Client: An aspartate on one of the target's strands lies within reach of both CDR1 and CDR3 of my nanobody. The target is a Desulfobacteraceae response regulator with CheY-like receiver, AAA-type ATPase and DNA-binding domains, though this sequence may cover just one domain.

Target: MEQIKKSILIVDDEIYIRQSFIDYFEDRDWLVFDAESCEAALEMLKTQVCSAAIVDIRMTGMNGETFIKNASKTYPDMVFIICTGSPEYEKSEDMIQLSNVADQVFGKPMICIDKLEETILCMFAGKNS

Starting nanobody: EVQLVESGGGVVQPGGSLRLSCVASRILSSIRWMAWYRQTPGNQRDWLATIIRKDLIQYADSVKGRFTVSRDNAKNTVYLQMNSLRPEDTALYYCRDGTYNYWGQGTLVTVSS

Backbone model:
């Protein structure tokens, strides 16, 4: 049957952050989309299938938590990873309850993108691999 | 400031062809991914095609086989070649820079017998 293609959406308002993720994931044969805002990301998801998203919490306009709460319900098979430059950020109780949102929050600047990729792949493979 | 400018719309008979252009004006030298949409009065915009990077293209089922997207990176331009046009293809056609959610003002295509 059809195999799931690795596809990822990078949601971050900083161009150099997006480019770092793009370079990493394209080199590993992911189909990579990017969006500079949550609004752009929501518009894209109406028509483009993505397996995962990396989402910055603090952006102008829609907050990344709001984006994830809405998108995780609309796209329950999609995996979400939070990557933030806010060292004080803690997931709200609503976010902790979402099974398609990774438990680990990753910090910026991102030194170990390979660990982030491993997390996504584990979530694709099942509940607790 | 970034603007997208569509052009190439016009009036054509059924079965005819048109090529639309979408160019980013002055500010952007590269665009990671773009999409084409169309809109009829009173309706939401319908997605037609997405081009990502230089060569990855996706089409809506309604236009697959009739419409072709291509890109000239040196000119920062995306083209929509429309063949075998039908009266149902009459619409205002838009391009979108997907990263930034920027839209052009549209170019009108009328297919009439």

How do they meet?

Consultant: Numbering sequentially along each chain, that aspartate is target D34. Its strand also presents hydrophobic L31 and F33, with acidic E26, E36 and E43 around the site. All structures and binding effects here are computed, with nothing measured at the bench. Each round is compared with the working design, the best so far, beginning with your nanobody.

Client: What does R32S do in CDR1?

Consultant: It is predicted to impair binding severely. Binder R32 forms a salt bridge with target E26, hydrogen-bonds to the V32 backbone and rests against I22 and D34. Serine is probably too short to do that work, and it lacks the charge. No reliable binding pose emerges, so arginine stays.

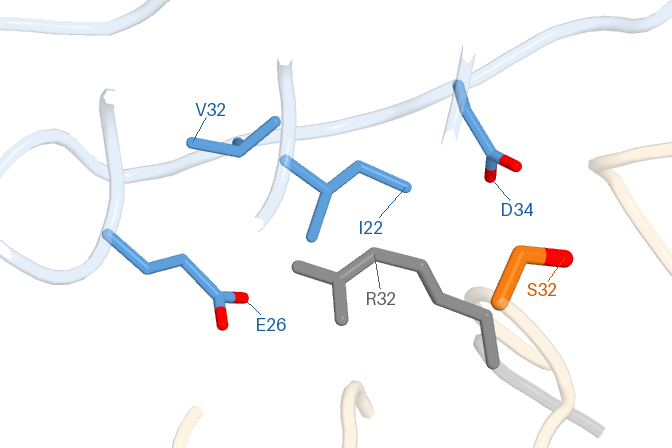
R32S on the working design's pose, with the old side chain gray, the new one orange and target I22, E26, V32 and D34 blue. Throughout, dashed lines are the polar contacts of just the one model drawn; the text follows the consensus of the predictions, so the two can differ.

Client: And Y100Q, in CDR3?

Consultant: Predicted binding is weaker. Binder Y100 hydrogen-bonds to target R18 and lies against E36. Glutamine keeps only the E36 contact, and binder W33 also loses a hydrogen bond to target D34. The rigid ring may be what holds a polar group within reach of R18.

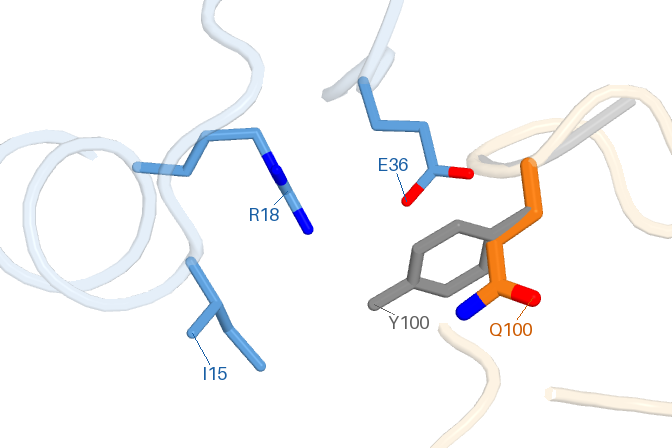
Y100Q beside target I15, R18 and E36.

Client: What about Y100D at the same position?

Consultant: That is expected to be a much weaker binder, with no dependable pose. Aspartate could in principle pair with target R18, but it is far shorter than tyrosine and brings negative charge near target E36, a plausible source of repulsion.

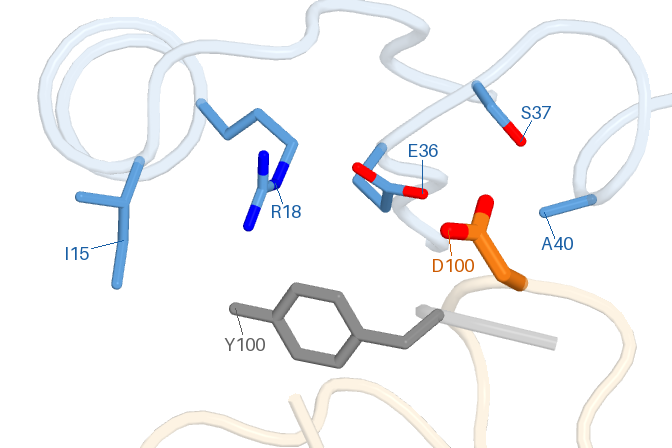
Y100D overlaid on the working pose, near target R18, E36 and A40.

Client: How does R96Y fare, also in CDR3?

Consultant: It is predicted to impair binding. Binder R96 hydrogen-bonds to the backbone of target A40 and leans on E43. Tyrosine still touches E43, but that bond disappears, as does one between binder W33 and target D34. A flexible, positive donor seems better suited to this acidic helix.

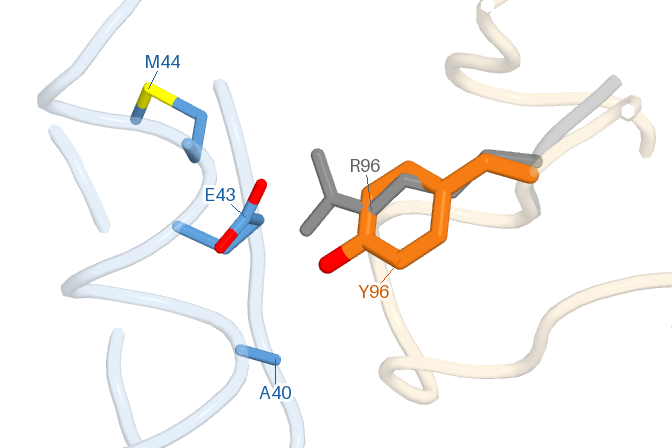
R96Y with target A40, E43 and M44.

Client: Suppose CDR2 and CDR3 change together, with I52V+Y100W?

Consultant: Predicted binding is far weaker, and the nanobody's placement becomes uncertain. Valine trims binder I52, which covers target L31 and F33, while tryptophan adds bulk and removes the hydroxyl available to target R18. This round cannot separate their effects, and the pair is dropped.

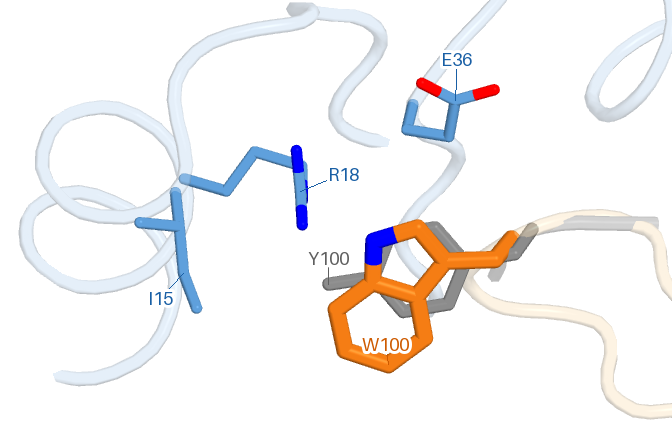
Y100W superimposed on the working pose, with target I15, R18 and E36.

Client: What comes of T50V+T99E?

Consultant: The pair is predicted to impair binding greatly, leaving no trustworthy pose. In CDR2, binder T50 touches target F33 and hydrogen-bonds to Q48. In CDR3, binder T99 bonds to target D34 and, backbone to backbone, to E36. Valine removes a hydroxyl and glutamate puts an acid among acids, so either could be responsible.

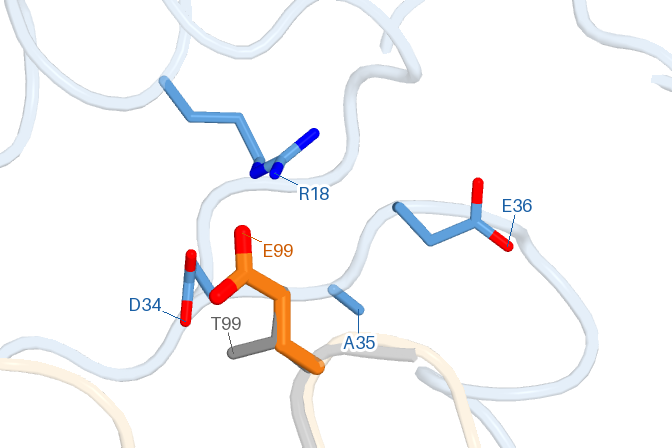
T99E set on the working pose, among target R18, D34, A35 and E36.

Client: Back in CDR3, what about R96F?

Consultant: Expect a far weaker binder, with no settled pose in the prediction. Phenylalanine has neither arginine's charge nor a side-chain donor for the backbone of target A40. Both rings fall short here, though the contacts don't explain why this one costs more than tyrosine.

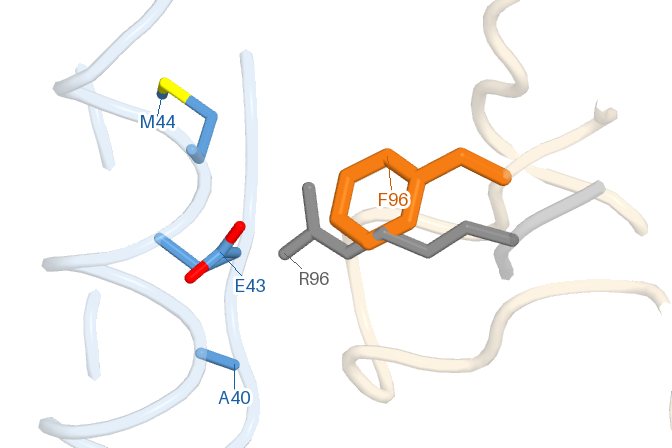
R96F next to target A40, E43 and M44.

Client: And W33Y+R53Y, across CDR1 and CDR2?

Consultant: Predicted binding is much weaker. Binder W33 sits against target F33 and M44 and hydrogen-bonds to the backbone and side chain of D34. Binder R53 forms a salt bridge with target E26. The variant cannot be placed reliably. Losing that charge pair may matter, but the ring swap at position 33 could too.

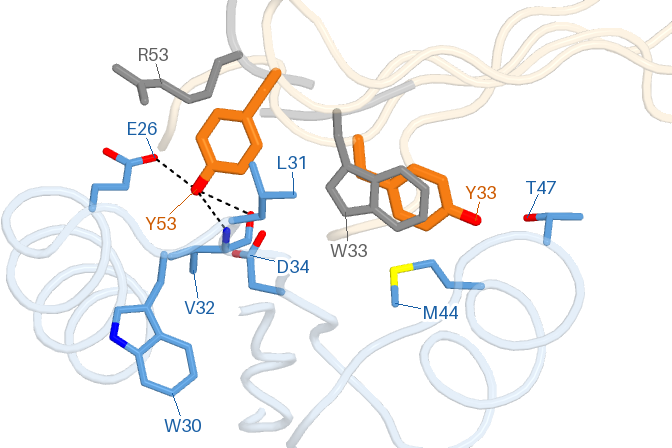
W33Y+R53Y with target residues including E26, L31, D34 and M44.

Client: What happens with L56A in CDR2?

Consultant: Predicted binding is essentially unchanged. Alanine gives up leucine's contact with target L31. Elsewhere, binder R32 gains a salt bridge to target D34, while binder R96 loses its bond to the target A40 backbone. These changes may offset one another, and the working design keeps leucine.

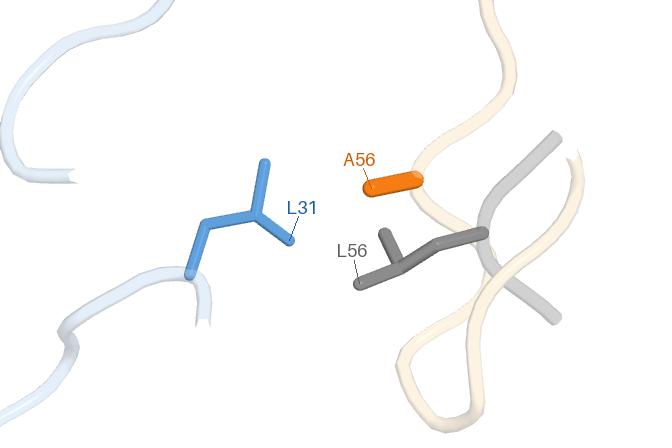
L56A facing target L31.

Client: Nearby, how about I52Y?

Consultant: It is predicted to impair binding sharply, and no credible pose remains. Isoleucine fits against target L31 and F33. A long aromatic side chain with a polar tip may simply be too large for that hydrophobic spot.

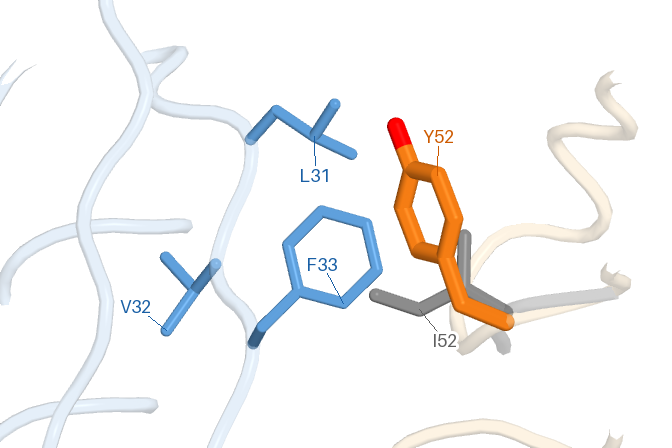
I52Y laid over the working pose, with target L31, V32 and F33.

Client: What does W33F do by itself?

Consultant: The variant is expected to be a weaker binder. Its new phenylalanine touches target M44 but loses tryptophan's contacts with target F33 and D34. The pose shifts, separating binder I52 from target L31, and binder R96 from target A40 and E43. Position 33 therefore seems to influence how the other loops sit.

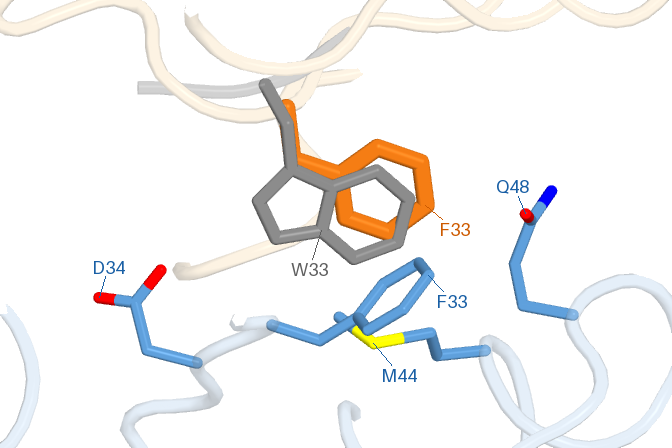
Binder W33F beside the target's F33, D34, M44 and Q48.

Client: And the combination R32S+T99M?

Consultant: Predicted binding is far weaker, without a reliable pose. Methionine removes the hydroxyl that binder T99 offers target D34. However, R32S already carries a large penalty alone, so this says little about methionine except that it provides no rescue.

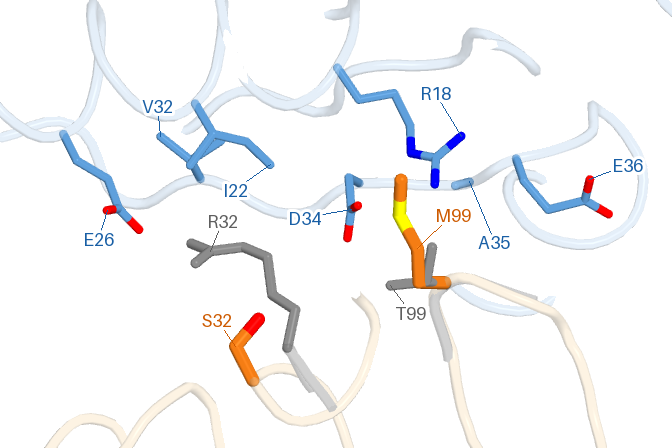
R32S+T99M on the working pose, with target I22, E26, D34 and E36.

Client: What about T50I alone?

Consultant: That is expected to be a much weaker binder, with its placement unresolved. Isoleucine might seem a match for target F33, but it is larger than threonine and its side chain cannot hydrogen-bond to target Q48. Together with the round containing T50V, this suggests that the hydroxyl is useful.

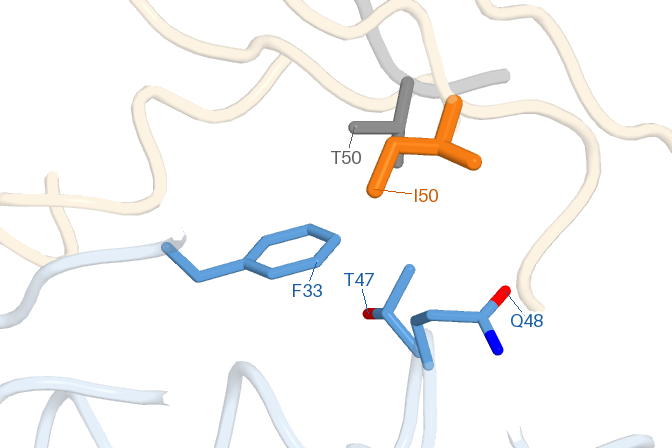
T50I near target F33, T47 and Q48.

Client: What is the effect of I52R+R96Y?

Consultant: Together they are predicted to impair binding heavily, and no convincing pose appears. Arginine at binder position 52 puts a long, charged side chain where isoleucine meets the target's hydrophobic L31 and F33. R96Y alone carries a smaller penalty, so I52R probably adds to the damage.

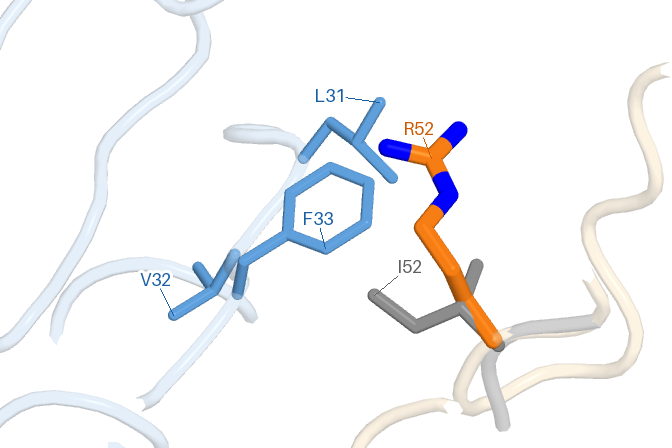
I52R placed on the working pose, with target L31, V32 and F33.

Client: How does L56Y compare?

Consultant: It is predicted to improve binding, and it enters the working design. Tyrosine rests on target L31 as leucine does, and binder R32 gains a salt bridge to target D34. That bridge also appears with L56A, so it is unlikely to be the whole explanation. Tyrosine may benefit from allowing it while still covering L31 and preserving binder R96's backbone bond.

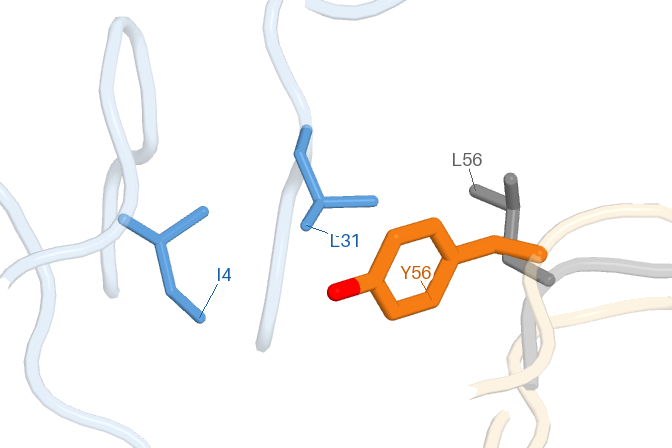
L56Y alongside target I4 and L31.

Client: On that background, what does N101D do in CDR3?

Consultant: Predicted binding is weaker, so asparagine stays. Both side chains lie against target A40 and E43, so the contacts alone don't explain the difference. The shapes are similar, which points to the new negative charge being repelled by E43.

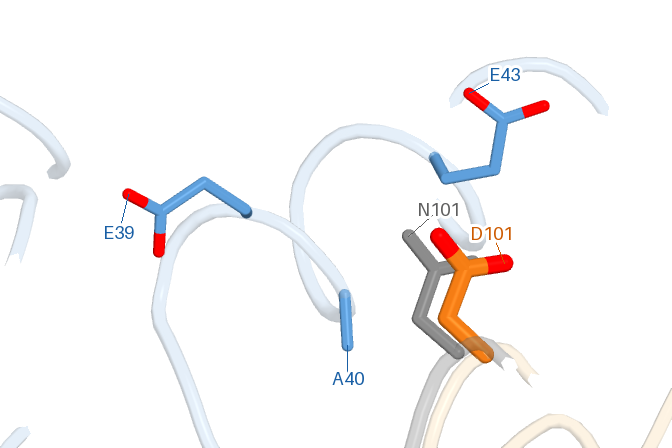
N101D with target E39, A40 and E43.

Client: What about W33N+I52V?

Consultant: This pair is expected to give a stronger binder, and both substitutions join L56Y. Binder N33 touches target M44 but gives up tryptophan's contacts with target F33 and D34, while binder V52 still covers target L31 and F33. Framework W47 now reaches target M1, binder Y56 meets target I4, and binder T99 adds a hydrogen bond to the target D34 backbone. Binder N101 loses contact with target E43.

Smaller side chains may let the surfaces settle together differently, with T99 taking over a backbone bond. Neither substitution can claim the credit alone. Still, valine is tolerated here, which casts suspicion on Y100W in the earlier pairing.

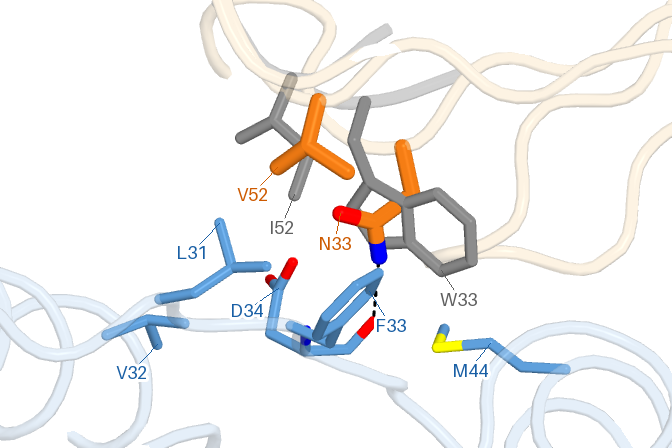
W33N+I52V against target L31, V32, F33, D34 and M44.

Client: Which design comes out best overall?

Consultant: The nanobody carrying W33N+I52V+L56Y. Its predicted binding is much stronger than the starting design's, and its interface is modelled with confidence.

Final sequence: EVQLVESGGGVVQPGGSLRLSCVASRILSSIRNMAWYRQTPGNQRDWLATIVRKDYIQYADSVKGRFTVSRDNAKNTVYLQMNSLRPEDTALYYCRDGTYNYWGQGTLVTVSS

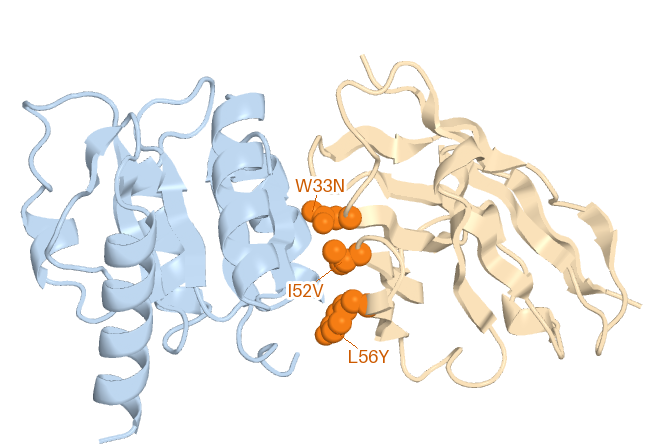
The final complex, with the target pale blue, the binder pale orange and the W33N, I52V and L56Y side chains as orange spheres.

Client: So what does this target want from a binder?

Consultant: The predictions favor arginines facing its acidic surface: binder R32 pairing with target E26 and D34, binder R53 with E26, and binder R96 reaching the target A40 backbone beside E43. The case for R53 is less direct, since it changes only in a pair.

They also favor well-placed hydroxyls, with binder T50 at target Q48, binder T99 at target D34 and binder Y100 at target R18, although T99 likewise never changes alone. Over the target's hydrophobic I4, L31 and F33, they prefer a compact aliphatic residue at binder position 52 and tyrosine at 56. At binder position 33, asparagine is favored when accompanied by V52, so a large ring is not essential.

The substitutions to avoid, on these predictions, are serine at binder position 32, phenylalanine at 33, aromatic rings at 96, long or bulky residues at 52, nonpolar replacements at 50, glutamine at 100, and acids at 100 or 101, where CDR3 faces the target's own glutamates.